# An antibody Fv against a bacterial single-stranded DNA-binding protein

A proline sits in a short turn between two strands of the target, offering a rigid, nonpolar ring amid backbone groups that can form hydrogen bonds. The target is the single-stranded DNA-binding protein of Gammaproteobacteria, and the binder is an antibody Fv.

Target sequence: MAINVITVSGNLGKDCEQRWTPAGKAVASFSLPVKQGYGEHEKTSWVICKMFGAKAEKLPEHLKKGTKVTVIGEFVMEEWTDQNGSKRSAPVIIVNQLDFGGNQAGGQKPQTQQAPARNEPPMDFDYDVPF

Starting Fv: VH: QVELVQSGAEVKKPGESLKISCKGSGYTFTDHNIGWVRQAPGKGLEWMGEIIPERDKSEYSPSFQGQVTISADKSISTAYLQWSSLKASDTAMYYCARFDKELTTAAYWGQGTLVTVSS VL: DIALTQPASVSGSPGQSITISCTGTSSDVNFLQPISWYQQHPGKAPKLMIYEVSKRPSGVSNRFSGSKSGNTASLTISGLQAEDEADYYCSSEDTTLIRFVFGGGTKLTVL

The two are predicted to dock like this:
Amino acid sequence: MAINVITVSGNLGKDCEQRWTPAGKAVASFSLPVKQGYGEHEKTSWVICKMFGAKAEKLPEHLKKGTKVTVIGEFVMEEWTDQNGSKRSAPVIIVNQLDFGGNQAGGQKPQTQQAPARNEPPMDFDYDVPF
Amino acid sequence: QVELVQSGAEVKKPGESLKISCKGSGYTFTDHNIGWVRQAPGKGLEWMGEIIPERDKSEYSPSFQGQVTISADKSISTAYLQWSSLKASDTAMYYCARFDKELTTAAYWGQGTLVTVSS
Amino acid sequence: DIALTQPASVSGSPGQSITISCTGTSSDVNFLQPISWYQQHPGKAPKLMIYEVSKRPSGVSNRFSGSKSGNTASLTISGLQAEDEADYYCSSEDTTLIRFVFGGGTKLTVL
């Protein structure tokens, strides 16, 4: 068995989306900004976190914009072909464990980013191409 | 016995609205999702989307998002597929299918509703 | 868009065995659920023949069998009969992209 474990923390940029497959299996996803570096050299990388099973059924109502989480999961570059025939990919974490970051009182602080993050992973294709 | 019975064939003109139905019987309607599948003449099967009756929520294939509305009326165990403005390219056979979690596929299909859209 | 690729057509004589292939064409195929197979006669709804790669629903002849090797699933029809002449579709649920996927279909002709 190869080792594939990724652990990251961040604050949700948008509410977690909950959807169901035709067979009735719950699937939930959210984008997580992962920071690397310090101060004016800080970089933000966006990853898509996907949950299945009980987590996808129970957790989305608690995963709102601004919620801080730590996820432990498996990394995969998800690939698809868009409606124009172009191959696309996005960094995805298949979530094994999720922990809330202790900001339970609803406190939110404006996050001052020193550089605007690069575009979110391909969230803007949810309308017209397979996710 | 599980059965899905669809409404009858439709002949329409471009620009008209249409709502077709799929009535389920022989099972608890809210326990299963109903998907809609298009088959253009001489072509293969295309997944359009689904209704999740337990949650009053619909999901759509990206290529059909905004083009159709999928819904259900739980009180009469009926799923619907509807267009606000039909196009000639909507001419096709439309099937409903009931999905089972254990099978991870659809075992029960309606008989189909032929929709013909022509001037 | 993840594709399930099938040959356009296959033919055989009565009594022979034939195999129809269904191949996933993307690394994302790892998120596809086990393959199912449907039979469709002209003007009729699809009928489920195989689910979970190799399982037959009640009422489906044991002449129909399914298997998988790597990213390729196969439907085998033994003792071919005239009534087997139909279109055959493989399918799978894509759990990460939240959709059901059909192969392009294979027309089986019995000569």

Every structure and outcome here is a computed view of the interface, not a laboratory measurement. Numbering runs sequentially along each chain.

The proline is target Pro22. At the start, heavy-chain Trp47, Glu50 and Phe99 surround it, while light-chain Glu93 hydrogen-bonds to its neighbours, Thr21 and the backbone of Ala23. Each design makes several swaps in the template, the best design so far.

## The proline turn and its flanks

Design 1 combines heavy-chain Arg55Met and Asp100Tyr with light-chain Asp28Ser and Arg99Ile. What these swaps produce is far weaker predicted binding. Of the old side chains, only heavy-chain Arg55 has a substantial contact, with target Trp20. The variant cannot be placed reliably, so the cause is unclear.

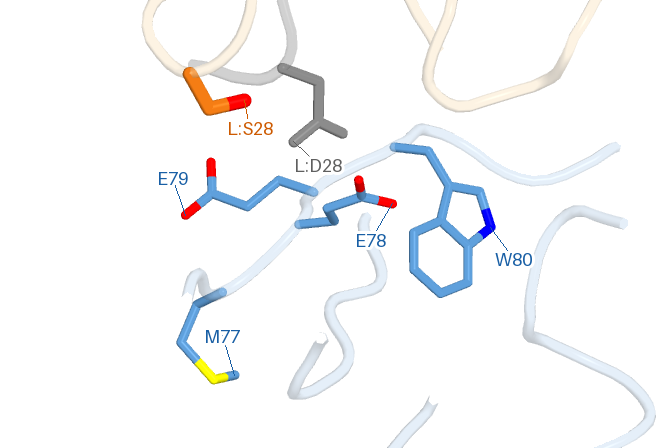
Light-chain Asp28Ser is shown with target Met77 to Trp80, with the old side chain gray, the new one orange and the target blue. The close-ups each come from a single predicted structure, whose polar contacts are dashed; the discussion ignores those that don't recur across predictions.

Design 2 makes heavy-chain Ile52Leu and Lys101Val and light-chain Phe31Met. Its predicted affinity falls sharply. In the template, heavy-chain Ile52 lies against target Trp20 and light-chain Phe31 against target Ile94. Both replacements remain hydrophobic, so shape or the lost lysine may matter, but no dependable pose emerges to settle it.

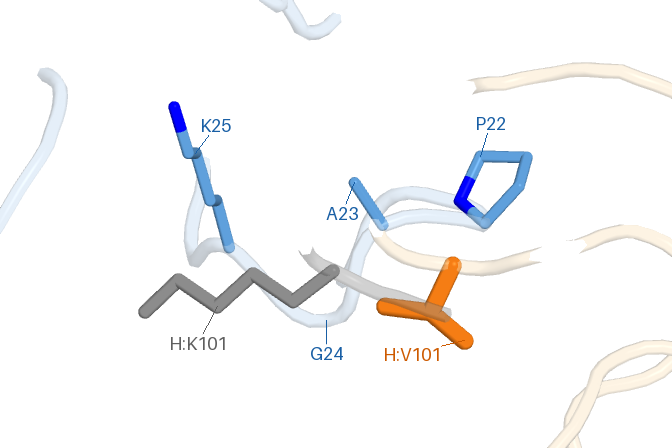
Heavy-chain Lys101Val is shown with target Pro22 to Lys25.

Design 3 carries heavy-chain Arg55Tyr and Thr104Trp with light-chain Asp28His and Glu93Ser. Versus the template, it is predicted to be much the weaker binder. Its position is uncertain, but serine is probably too short to keep the glutamate's hydrogen bonds, and tryptophan may crowd a spot where threonine only grazes target Ala23 and Lys25.

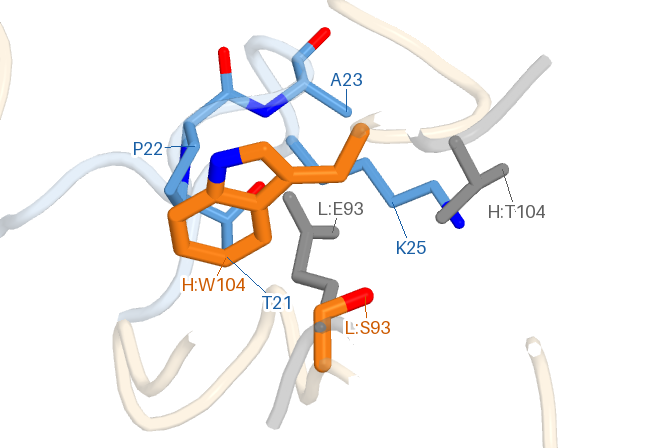
Light-chain Glu93Ser and heavy-chain Thr104Trp are laid onto the template's pose, with target Thr21, Pro22, Ala23 and Lys25.

Given light-chain Phe31Leu, Glu93Asp, Thr95Phe and Leu97His, design 4 is expected to bind far less strongly. Light-chain Glu93 and Thr95 both rest on target Thr21, so shortening one while enlarging the other could spoil that fit. No trustworthy pose confirms this, and the starting Fv remains the template.

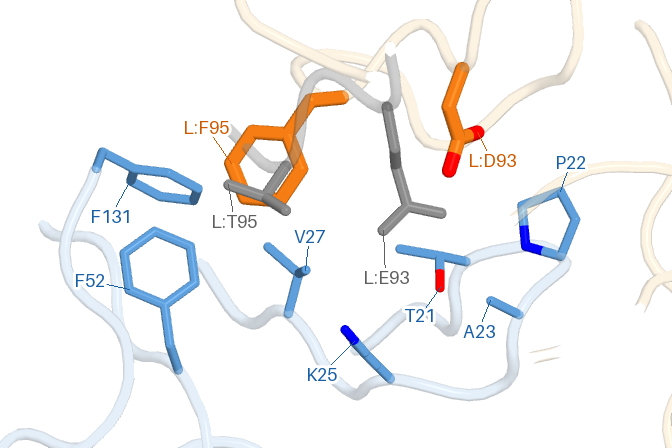
Light-chain Thr95Phe and Glu93Asp appear with target Thr21, Pro22, Ala23 and Phe52.

## The patch around target Arg19 and Val27

Design 5 introduces heavy-chain Arg55Gln and light-chain Gln33Asp and Ile98Leu. Predicted affinity after these swaps is improved, and all three pass into the template. Light-chain Leu98 keeps target Arg19 and Val27 but trades Thr21 for Phe131, a plausible hydrophobic gain. Heavy-chain Gln55 only brushes target Trp20, and light-chain Asp33 loses the hydrogen bond to target Lys25.

The whole pose also shifts. Heavy-chain Lys101 meets target Gly24 and the backbone of light-chain Thr95 bonds to target Lys50, while heavy-chain Lys57 releases target Gln18. No single swap can take the credit.

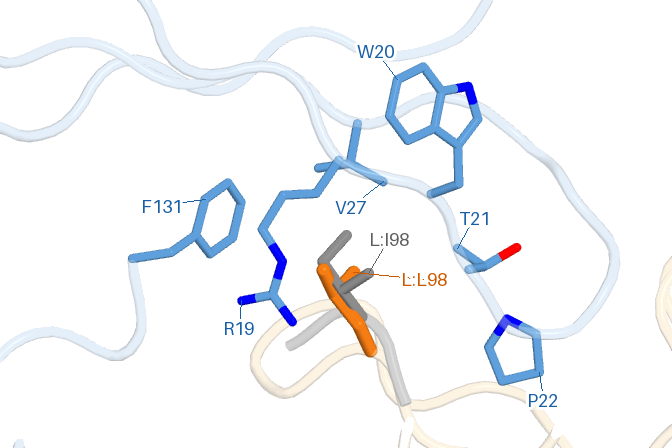
Light-chain Ile98Leu is shown with target Arg19, Thr21, Val27 and Phe131.

Design 6 joins heavy-chain Asp100Leu to light-chain Asp28Ser, Leu32Val and Leu98Met. The result is far weaker modelled binding, with no settled pose. Removing light-chain Asp28 should ease repulsion from target Glu78. Any benefit may be outweighed by replacing the light-chain leucines, Leu32 on target Phe52 and Leu98 on the Val27 patch.

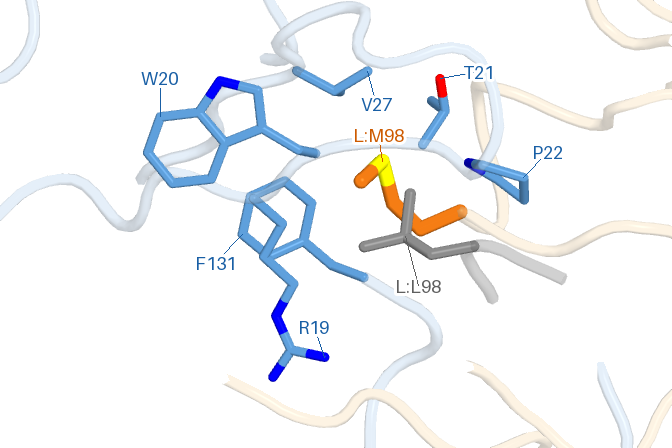
Light-chain Leu98Met is shown with target Arg19, Val27 and Phe131.

Design 7 has heavy-chain Glu50Phe with light-chain Leu98Ser and Arg99Met. Its computed affinity decreases. The phenylalanine covers target Thr21 as well as Pro22, and the methionine, like the arginine before it, merely skims Pro22. The small, polar serine keeps target Arg19 but gives up Val27 and Phe131. That loss, along with broken hydrogen bonds to target Lys50 and Glu78, may outweigh the gains at the turn.

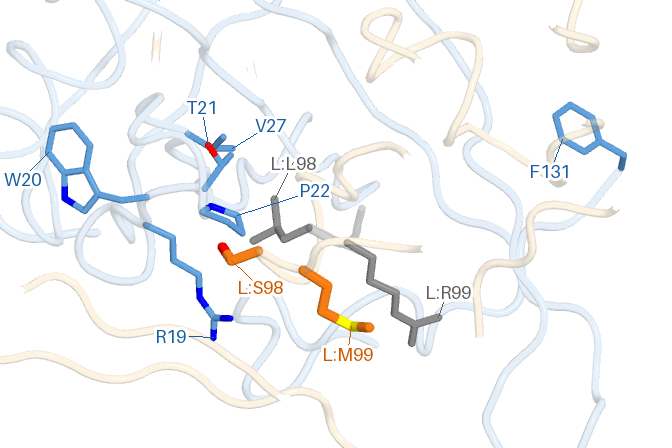
Light-chain Leu98Ser and Arg99Met appear with target Arg19, Pro22, Val27 and Phe131.

Design 8, with light-chain Glu93Ile, Leu97Ser and Leu98Ile, is predicted to be a far poorer binder than the template. Its contacts cannot be assigned. An isoleucine side chain, however, cannot replace the glutamate's hydrogen bonds, and serine offers little of the surface that light-chain Leu97 lays against target Trp80 and Pro130.

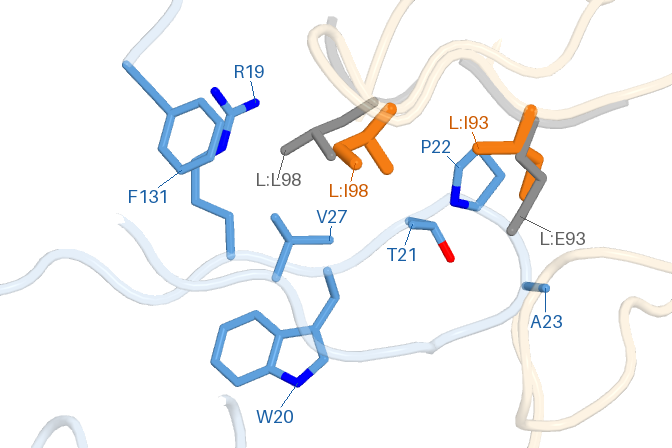
Light-chain Leu98Ile and Glu93Ile are laid onto the template's pose, with target Arg19, Thr21, Ala23 and Val27.

## Between target Phe52 and the turn

With heavy-chain Gln55Arg and light-chain Leu32Glu and Thr96Leu, design 9 is expected to bind less strongly. The arginine regains target Trp20. Light-chain Leu96 gives up threonine's hydrogen bond to target Glu78, instead touching Phe52 and Ile94 and bonding through its backbone to Lys50. Light-chain Glu32 loses leucine's contact with target Phe52, a possible cost of putting a charge beside an aromatic ring.

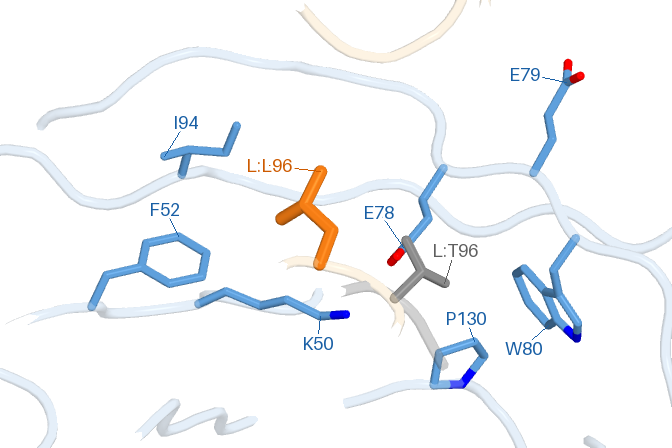
Light-chain Thr96Leu is shown with target Lys50, Phe52, Glu78 and Ile94.

Design 10 makes heavy-chain Phe99Leu and light-chain Glu93Gln and Thr96Asn. Predicted affinity afterwards is greatly reduced. The swaps remove a ring from target Pro22 and Ala23, neutralize the carboxylate holding the turn, and alter a partner of target Glu78. Without a credible pose, any of these could be responsible.

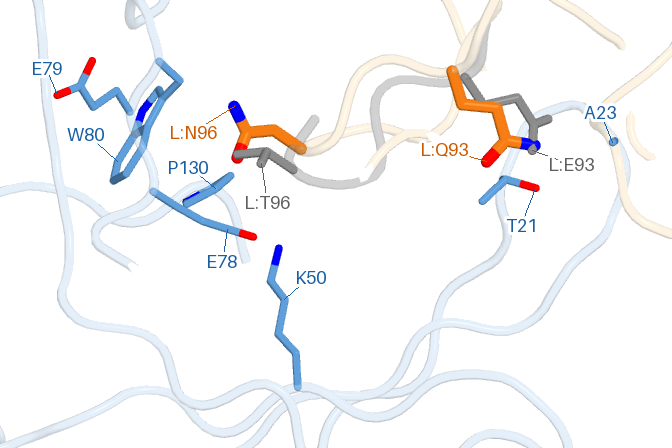
Light-chain Thr96Asn and Glu93Gln are laid onto the template's pose, with target Thr21, Ala23, Glu78 and Trp80.

Design 11 combines heavy-chain Glu59Trp and Lys101Ile with light-chain Glu93Val and Arg99Phe. What follows is much weaker predicted binding. In the template, heavy-chain Glu59 and Lys101 form salt bridges with target Arg19 and Glu57, respectively. The new arrangement is unresolved, but uncharged replacements cannot make those bridges, nor can valine's side chain hydrogen-bond to the turn.

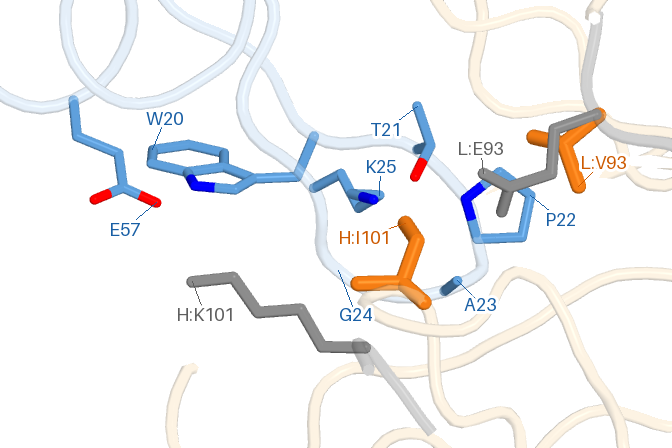
Heavy-chain Lys101Ile and light-chain Glu93Val are laid onto the template's pose, with target Thr21, Ala23, Gly24 and Glu57.

Design 12 carries light-chain Leu32Ile, Glu93Asp and Phe100His. Its modelled affinity drops steeply. The aspartate still bonds to target Thr21 but, one carbon shorter than glutamate, misses the Ala23 backbone, suggesting that reach matters as well as charge. The isoleucine also loses target Phe52, while the histidine stays on Pro22 with a more polar ring.

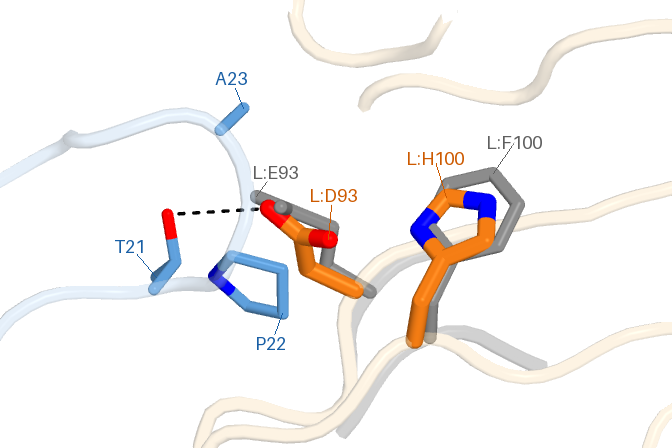
Light-chain Glu93Asp and Phe100His appear with target Thr21, Pro22 and Ala23.

## The strands around target Glu78 and Ile94

Given light-chain Val29Pro, Pro34Leu, Ile35Leu and Thr96Leu, design 13 is expected to bind more strongly, and it becomes the template. Light-chain Pro29 reaches target Ile94, where valine has no lasting contact. Light-chain positions 34 and 35 stay off the target but may reshape the loop. Light-chain Ser27 gains a hydrogen bond to the backbone of target Glu79, light-chain Asp1 gains one to target Thr81, and light-chain Asp28 no longer sits close to the like charge of target Glu78.

Light-chain Leu96 again trades target Glu78 for Lys50 and Phe52. Since design 9 shares this swap, the accompanying changes probably decide the outcome.

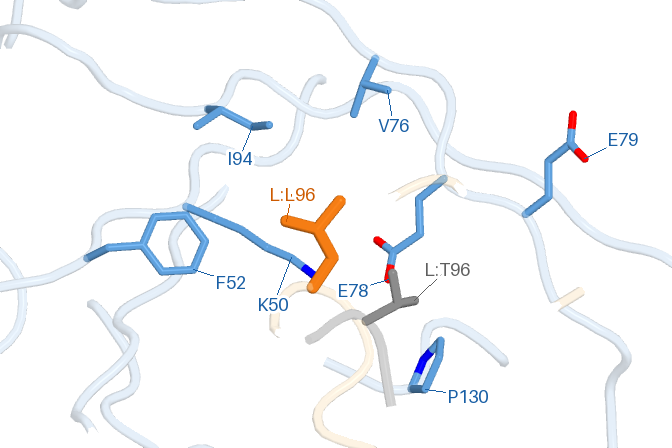
Light-chain Thr96Leu is shown with target Lys50, Phe52, Val76 and Glu78.

Design 14 has heavy-chain Phe99Tyr and light-chain Ser27Gln, Leu96Phe and Leu98Val. Computed affinity after these swaps is reduced. The glutamine keeps serine's contacts and the new phenylalanine adds target Ile94, but the valine loses Trp20 and the tyrosine loses Ala23. Heavy-chain Asn33 and Lys101 also give up hydrogen bonds to the turn's backbone, which may be the larger cost.

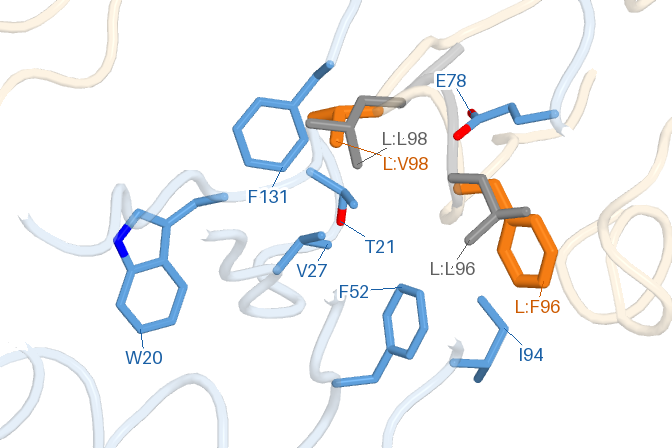
Light-chain Leu98Val and Leu96Phe appear with target Trp20, Val27, Phe52 and Ile94.

Design 15 brings together heavy-chain Thr104Ser and light-chain Leu96Phe, Leu97His and Leu98Ile. These yield weaker predicted binding. The serine bonds to target Lys25, the histidine bonds to Glu78, and the phenylalanine packs more widely. Yet the histidine leaves target Trp80 and Pro130 and the isoleucine leaves Phe131, so the new polar contacts apparently fail to repay the lost hydrophobic ones.

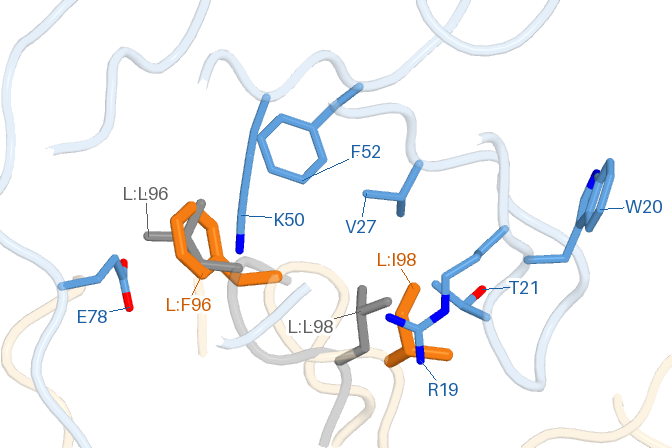
Light-chain Leu96Phe and Leu98Ile appear with target Arg19, Val27, Lys50 and Phe52.

Design 16 makes light-chain Thr95Glu, Leu96Phe and Leu98Ile. Its predicted affinity decreases greatly. The glutamate lies against target Phe52 instead of Thr21, the phenylalanine adds Ile94, and the isoleucine loses Trp20. Heavy-chain contacts with target Trp20, Pro22 and Ala23 are lost too, suggesting that changes in this light-chain loop can loosen the other chain's grip.

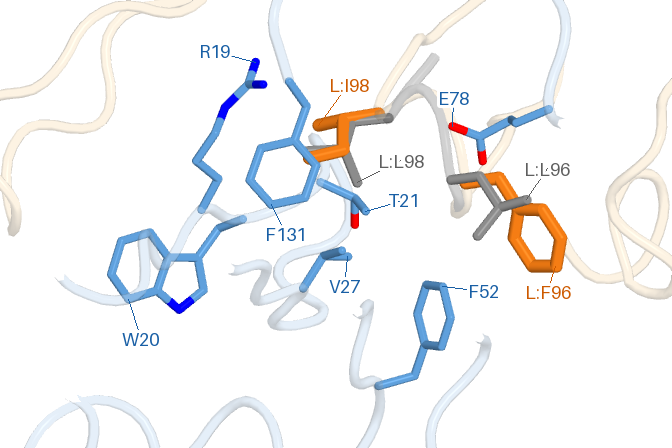
Light-chain Leu98Ile and Leu96Phe appear with target Trp20, Val27, Phe52 and Phe131.

## The interface as a whole

Design 13 is the best overall, predicted to bind far more strongly than the starting Fv, although its modelled interface is only moderately certain. It carries heavy-chain Arg55Gln and light-chain Val29Pro, Gln33Asp, Pro34Leu, Ile35Leu, Thr96Leu and Ile98Leu.

Final Fv: VH: QVELVQSGAEVKKPGESLKISCKGSGYTFTDHNIGWVRQAPGKGLEWMGEIIPEQDKSEYSPSFQGQVTISADKSISTAYLQWSSLKASDTAMYYCARFDKELTTAAYWGQGTLVTVSS VL: DIALTQPASVSGSPGQSITISCTGTSSDPNFLDLLSWYQQHPGKAPKLMIYEVSKRPSGVSNRFSGSKSGNTASLTISGLQAEDEADYYCSSEDTLLLRFVFGGGTKLTVL

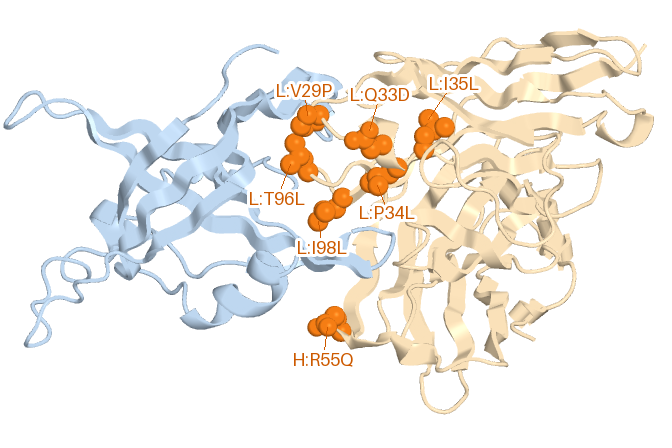
The final complex shows the target in pale blue, the binder in pale orange, and side chains that differ from the start as orange spheres.

The predictions favor a binder that encloses target Pro22 with aromatic rings (heavy-chain Trp47 and Phe99, light-chain Phe100) and hydrogen-bonds to the surrounding backbone (heavy-chain Asn33 and Lys101, light-chain Glu93). Every design replacing that glutamate fares far worse, though none changes it alone. Nearby, acidic heavy-chain Glu59 pairs with target Arg19.

Beyond the turn, they favor leucines at light-chain positions 96, 97 and 98, facing target Phe52, the Trp80 and Pro130 surface, and the Val27 patch, respectively. Light-chain Pro29 adds packing on target Ile94, and polar light-chain Ser27 holds the backbone of target Met77 and Glu79.

On the evidence of grouped swaps, the predictions disfavor replacing light-chain Glu93 or Leu98, enlarging light-chain Leu96 to phenylalanine, making light-chain position 97 polar, or placing an acid beside target Phe52. Extra contacts elsewhere appear not to compensate for a looser hold on the proline turn.